Fitting a two-helix minibinder to integration host factor subunit alpha

The surface this binder covers on integration host factor subunit alpha is largely hydrophobic, formed by helices and a few strands, with charged side chains scattered among them. The binder, 69 residues long, lays two helices across it.

Target sequence: MIVNALSKAIMAETLCDELKLNKPVAKEMVENFFEELRHALENGQHVKLSGFGNFTLRDKPQRPGRNPKTGEEIPVEARRVVTFKPGLKLKTKIEKIGK

Starting binder: SREEIIEFRDEQDREKKKNLRKAVKLYYEMQRSGDSKEARRLKREKRGYLAKAYVAFEIIQILDAKLDQ

Backbone model:
């Protein structure tokens, strides 16, 4: 699954709503976490969670975009995003439970 | 079964919250730390809990997709 702005937002909301963390602090904590993962992966390091899977990078190509306030077309730049890939053990457990 | 998916999802929700609580606790301990080496150690430990919480979040999303089928 590719990490995106919605995933970051939901994680930050959980910190605020359930754990009563100040909203700016929650957002900073989540953003810093994903930036640290991206940095490690860009340096060629593997980030594994034993028994669950690993984090990888995916390249997102440049695509058309638009400034929502002005309507001006501004291309969305190519970027690398963090994604989590479940390993075989986790996939197998989820499949067995779902049957 | 659907019931087993829901039970596993609830377990993952509890794991998510548990790990987030630990990360928040370490965040505040870092704020009170006067030793830069201890603060760096706490930061690494906090990052580990955030990673575990995020994985639980990802598992919940996978299970929610199955429940919507």
């Amino acid at each position: 699954m590719i990490v995106n702005a919605l995933s970051k937002a939901i994680m930050a909301e959980t910190l605020c709503d359930e754990l009563k963390l100040n909203k700016p602090v929650a957002k900073e904590m989540v953003e810093n976490f994903f930036e640290e993962l991206r940095h490690a992966l860009e340096n060629g390091q593997h980030v594994k969670l034993s028994g669950f899977g690993n984090f990888t990078l995916r390249d997102k190509p440049q695509r058309p975009g638009r400034n929502p306030k002005t309507g001006e077309e501004i291309p969305v730049e190519a970027r690398r995003v963090v994604t989590f890939k479940p390993g075989l053990k986790l996939k197998t457990k989820i499949e067995k439970i779902g049957k | 079964s659907r019931e087993e998916i829901i039970e596993f999802r609830d377990e993952q929700d509890r794991e998510k919250k548990k790990n987030l609580r630990k990360a928040v606790k370490l965040y505040y301990e870092m704020q009170r730390s006067g030793d830069s080496k201890e603060a760096r150690r706490l930061k690494r430990e906090k990052r580990g809990y955030l990673a575990k919480a995020y994985v639980a979040f990802e598992i919940i999303q996978i299970l929610d997709a199955k429940l919507d089928q």

None of these binders has been made or tested, so every structure and outcome here is a computed prediction. Each candidate carries one or two swaps and is compared with the incumbent, the best design so far.

1. The first swap is I to M at position 5, where the binder's first helix rests against target I97 and G98. The modelled interface is essentially unchanged, and the starting design remains the incumbent. Methionine only grazes those residues, so the looser fit seems tolerable but brings no gain.

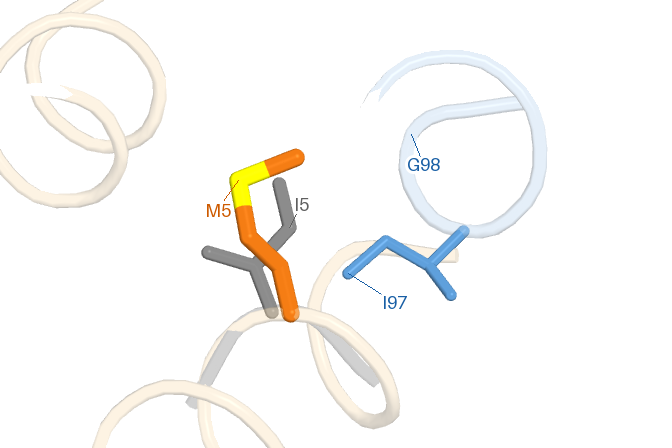
The I to M swap at position 5 beside target I97 and G98, with the old side chain in gray, the new one in orange and target residues in blue. Only one of the repeated predictions is pictured each time, with dashes for its possible hydrogen bonds; some don't hold up in repeat predictions, and the text doesn't count them.

2. This candidate combines K to N at position 16 with Y to F at position 54. The lysine brushes target T14, while the tyrosine sits against target V3, M11, F34 and F55. Predicted binding holds level, and neither swap is kept. Both new residues make the same contacts as the old ones, suggesting that the lysine's charge and the tyrosine's hydroxyl add little.

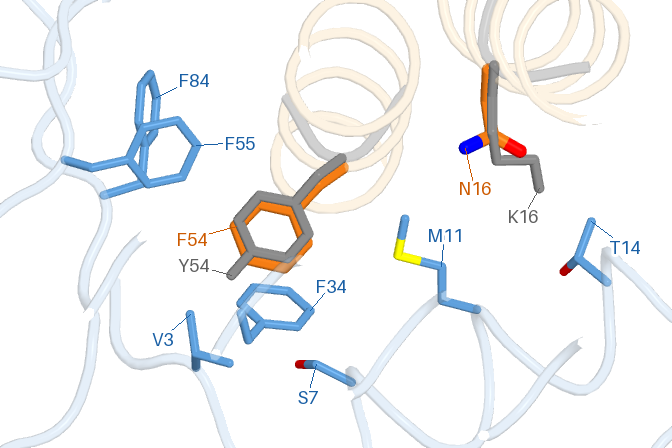
Y to F at position 54 and K to N at position 16, with target V3, S7, M11, T14, F34, F55 and F84.

3. Next comes L to V at position 20, where leucine nestles against target T14, L15 and L19. The modelled interface deteriorates sharply. No reliable binding arrangement emerges, leaving no new contacts to interpret. Valine is shorter and less comfortable in a helix, and either difference could matter.

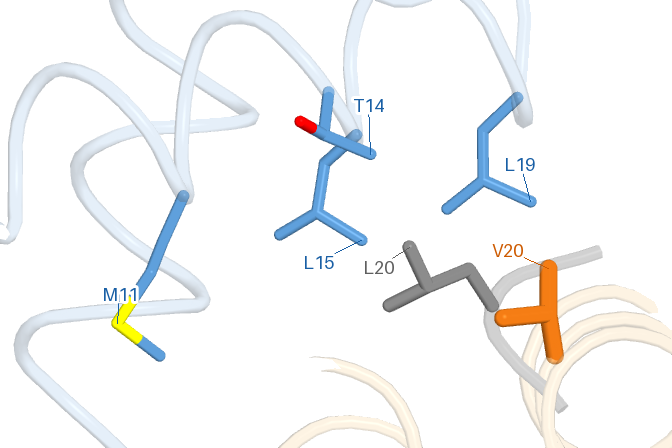
L to V at position 20, near target M11, T14, L15 and L19.

4. The binder's first residue forms backbone hydrogen bonds with the backbone of target I97 and K99. With S to A at position 1, predicted binding stays about the same, and serine is retained. Alanine makes only glancing contact with the pair, so those bonds may not be essential.

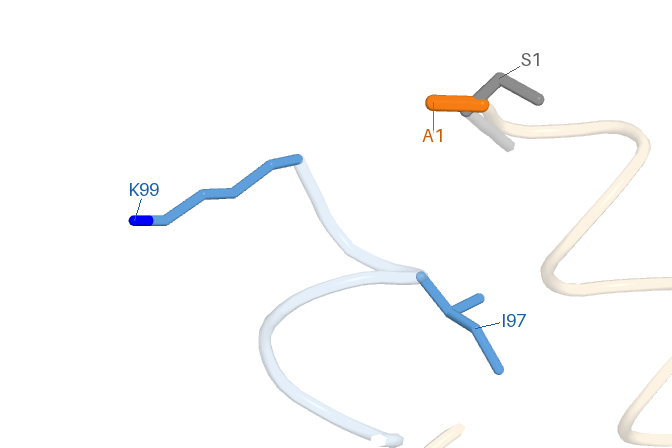
S to A at position 1, with target I97 and K99.

5. On the second helix, the swap F to L at position 57 replaces a ring that leans on target I10. The modelled interface improves, and this candidate becomes the incumbent. Leucine reaches target S7 as well as I10. Elsewhere, binder F8, Y27 and Y54 pick up target L90, L21 and L37 respectively, while binder A51 and V55 give up some packing. The smaller side chain may let the helices settle more comfortably.

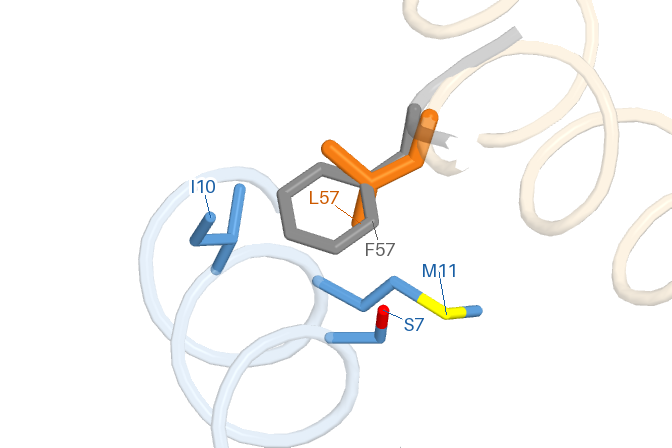
F to L at position 57, alongside target S7, I10 and M11.

6. The swap K to Y at position 52 changes a residue with no lasting target contact. This candidate is predicted to bind much more weakly. Tyrosine packs against target G51, F52, K89 and L90 and hydrogen bonds to the backbone of G51 and L90. But the binder shifts, and its S1 and I5 lose their hold on target I97. Accommodating the ring probably costs more than its contacts repay.

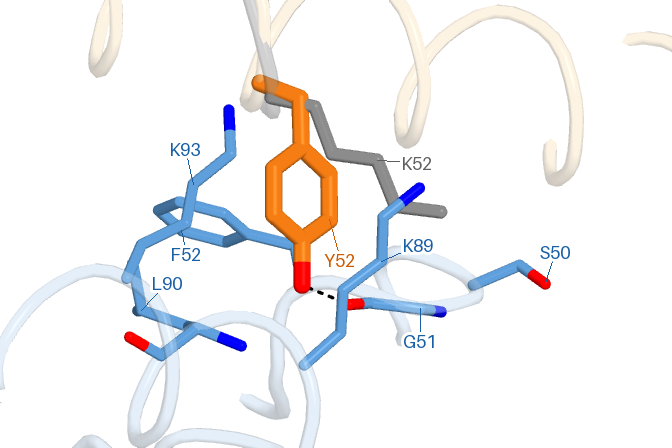
K to Y at position 52, with the old binder overlaid on the new pose and target S50, G51, F52, K89, L90 and K93 drawn.

7. Here the swap is E to P at position 4, where the incumbent's glutamate lies against target I97. The modelled interface deteriorates. Proline makes no steady contact and the binder moves. Binder E15 gains a salt bridge to target K93, but the S1 backbone bonds and the packing of I5 on target I97 disappear. Proline's rigid backbone may reshape the start of the helix.

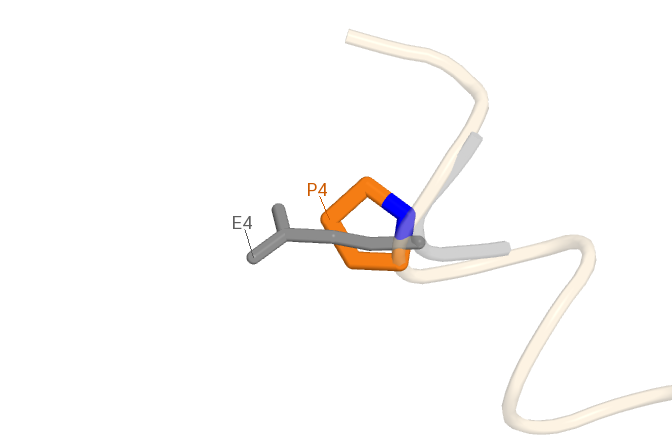
E to P at position 4, with the old binder overlaid on the new pose and no target residue near enough to draw.

8. The isoleucine against target I97 and G98 changes again, this time I to F at position 5. Weaker binding is predicted. The ring touches target I94 and I97 but leaves G98, and binder Y54 loses target L37. A bulky, rigid side chain seems a poorer fit here than isoleucine or flexible methionine.

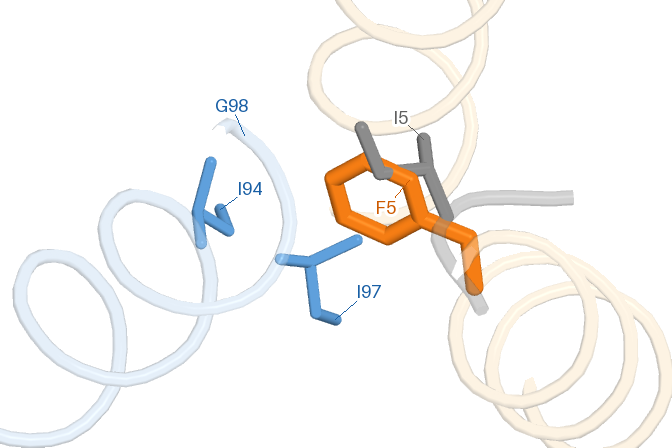
I to F at position 5, with target I94, I97 and G98.

9. In the incumbent, binder Y54 hydrogen bonds to target N4 and lies among target S7, M11, F33, F34, L37 and F55. The swap is Y to K at position 54. Predicted binding falls steeply, and the binder finds no dependable placement. The likely problem is burying a charge among hydrophobic side chains with nothing to compensate for it.

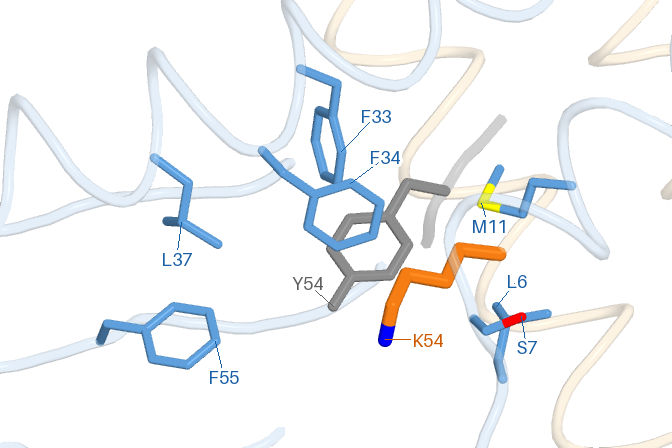
Y to K at position 54, amid target L6, S7, M11, F33, F34, L37 and F55.

10. The swap S to G at position 1 removes the side chain from the residue whose backbone pairs with target I97 and K99. The candidate is predicted to bind more tightly and takes over as incumbent. Glycine keeps the backbone bonds, and binder I62 gains packing on target F84. Its flexibility may make the pairing easier than it is for serine or alanine.

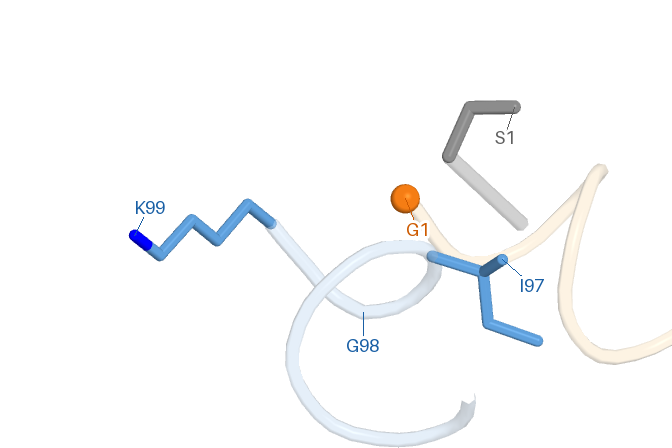
S to G at position 1, beside target I97, G98 and K99.

11. Binder K43 forms a salt bridge with target E36, and K to E at position 43 reverses its charge. The modelled interface is no better or worse to speak of, so lysine stays. Two negative groups now sit close together, and binder R47 loses its packing on target F33. The bridge apparently contributes little, perhaps because water screens these charges.

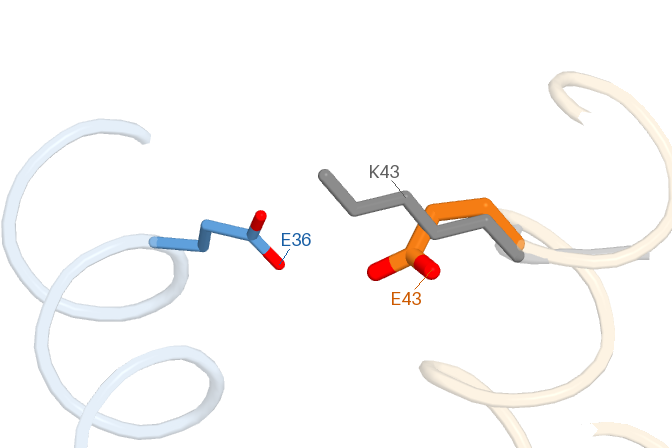
K to E at position 43, opposite target E36.

12. With Y to A at position 54, the binder gives up the ring that bonds to target N4 and packs among S7, M11, F33, F34, L37 and F55. Predicted binding hardly moves, and the incumbent stands. Alanine still contacts target M11, F33, F34 and F55. Taken with the phenylalanine and lysine results, this suggests that avoiding charge matters more here than filling space.

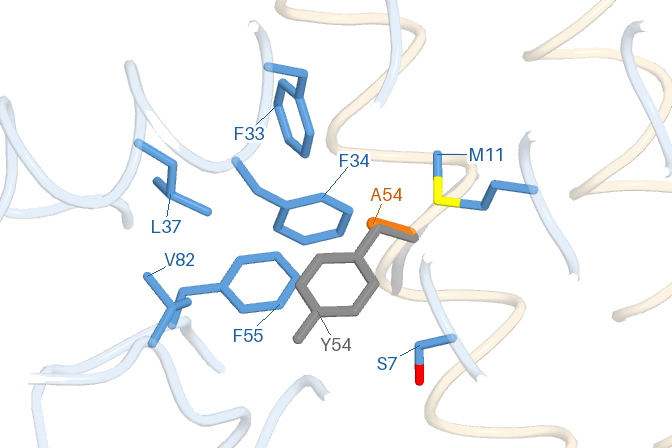
Y to A at position 54, with target S7, M11, F33, F34, L37, F55 and V82.

13. The swap Q to M at position 12 involves a glutamine that makes no consistent contact with the target. The modelled interface deteriorates. Methionine makes none either, so the contacts do not explain the loss.

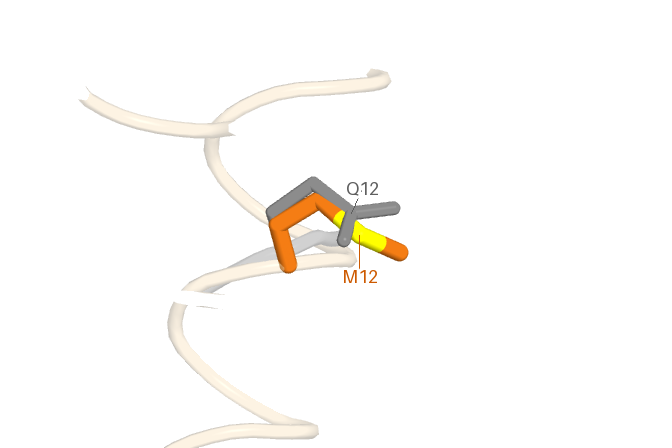
Q to M at position 12, with no target residue close enough to show.

14. Two swaps arrive together, K to F at position 16 and R to N at position 47. The lysine skims target I10 and T14, while the arginine lies against target F33 and E36 and forms a salt bridge with the latter. Tighter binding is predicted, and the new incumbent carries both swaps. Phenylalanine packs on target I10, M11 and T14, and asparagine keeps F33 while hydrogen bonding to E36. Binder K17 also gains packing on target E18. Extra hydrophobic contact is a plausible benefit, but neither swap can be credited alone.

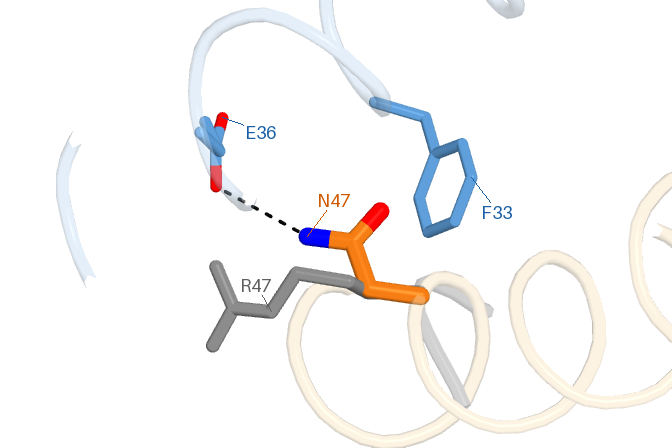
R to N at position 47, with target F33 and E36.

15. This candidate pairs I to K at position 5, against target I97 and G98, with K to Y at position 43, the salt bridge partner of target E36. It is predicted to bind more weakly. Lysine keeps the isoleucine's contacts, but tyrosine only brushes target N32 and E36, and binder N47 loses its hydrogen bond to E36. Either a charge on a hydrophobic patch or the disturbance around E36 could be responsible.

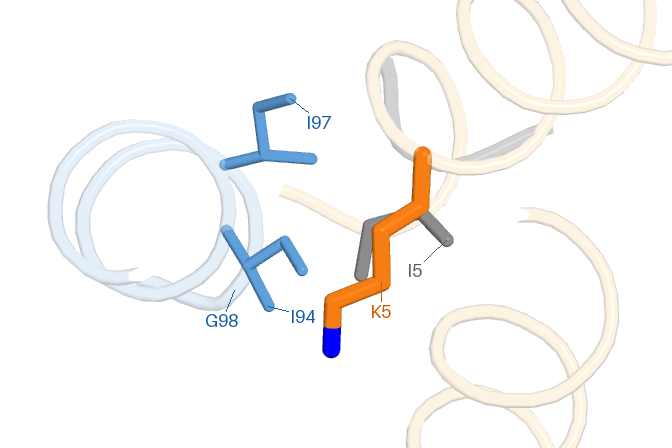
I to K at position 5, near target I94, I97 and G98.

16. The swap F to Y at position 16 adds a hydroxyl to the ring lying on target I10, M11 and T14. The modelled interface comes out about even, and phenylalanine stays. Tyrosine hydrogen bonds to target T14 and the backbone of I10, but its packing narrows to T14. The polar gains may simply offset the lost hydrophobic contact.

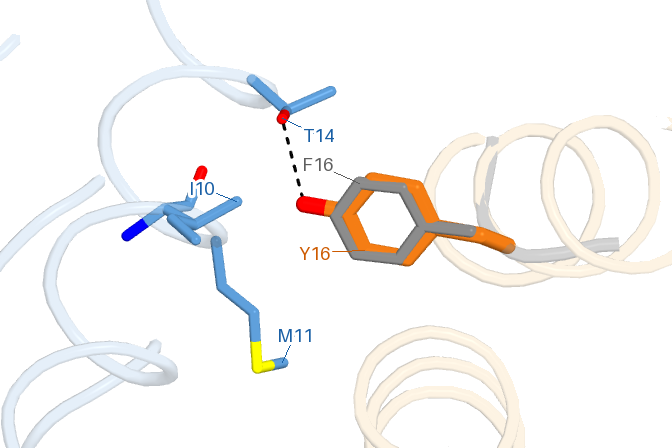
F to Y at position 16, against target I10, M11 and T14.

17. Binder K46 only just reaches target M29, and the swap is K to M at position 46. Predicted binding is little changed, so it is not carried forward. Methionine does pack on M29, and binder L50 and A51 gain contacts, but binder V55 loses target L49. The rearrangement seems to bring no net benefit.

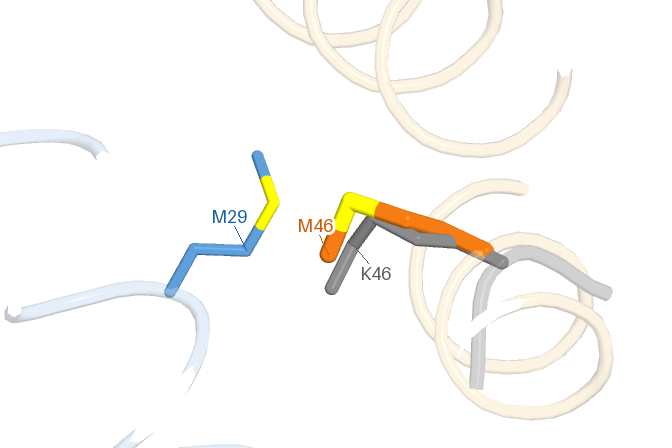
K to M at position 46, next to target M29.

18. The swap E to R at position 3 flips the charge of a residue with no steady hold on the target. The modelled interface stays much as it was, and so the incumbent remains. Arginine finds no partner either, which probably explains the indifference.

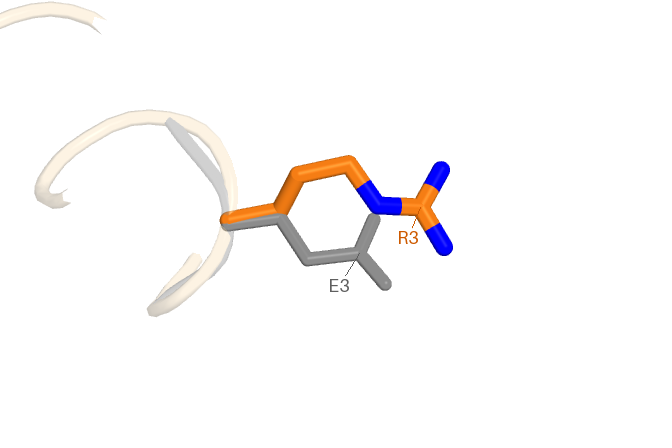
E to R at position 3, with no target residue within drawing range.

19. The swap L to K at position 20 replaces the leucine now resting on target T14 and L15. The modelled interface deteriorates badly. Lysine keeps L15 and forms a salt bridge with target E18, but binder K17 loses its own bridge to that residue. Binder F8 and F16 also lose target F52 and I10 respectively. Together with the valine result, this suggests the site needs both leucine's reach and its hydrophobicity.

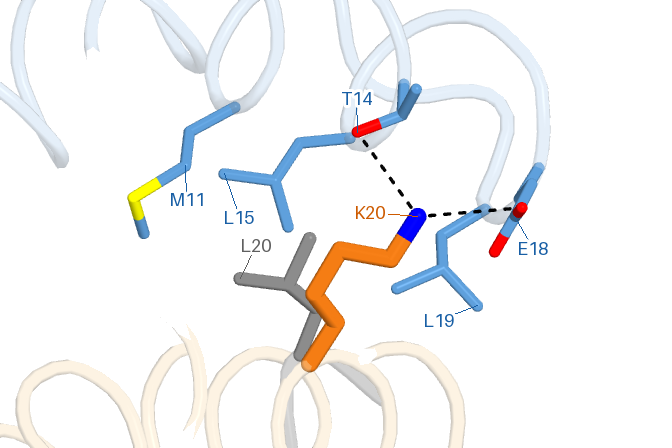
L to K at position 20, with target M11, T14, L15, E18 and L19.

The best design overall is candidate 14, which carries S to G at position 1, K to F at position 16, R to N at position 47 and F to L at position 57. Its interface is modelled with confidence, and it is predicted to bind much more tightly than the starting design.

Final binder: GREEIIEFRDEQDREFKKNLRKAVKLYYEMQRSGDSKEARRLKREKNGYLAKAYVALEIIQILDAKLDQ

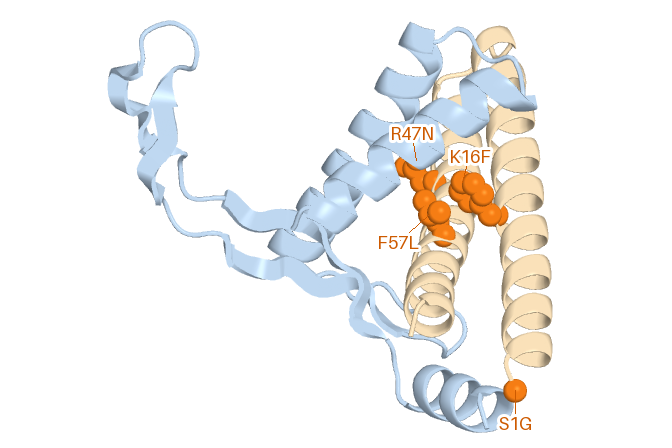
The whole final complex, with the target in pale blue, the binder in pale orange and the side chains that differ from the start as orange spheres.

The predictions favor a binder that covers this target with well-fitted hydrophobic side chains. They prefer leucine at binder position 20, against target T14 and L15, and leucine over phenylalanine at 57, against target S7 and I10. Position 54, facing target M11, F33, F34 and F55, accepts an aromatic ring or alanine but not lysine. Near target I97, they favor glycine at position 1 for backbone pairing and isoleucine or methionine at 5. An aromatic residue at 16 and asparagine at 47 are favored as a pair. Binder F8, V24, Y27, L50, V55 and I59 supply further packing, though none was varied.

The swaps to avoid, on these predictions, are valine or lysine at 20, lysine at 54, bulky rings at 5 or 52, proline at 4 and, for unclear reasons, methionine at 12. The charge at positions 3 and 43 appears to matter little. A new hydrogen bond or salt bridge is not expected to help if it disturbs the packing already in place.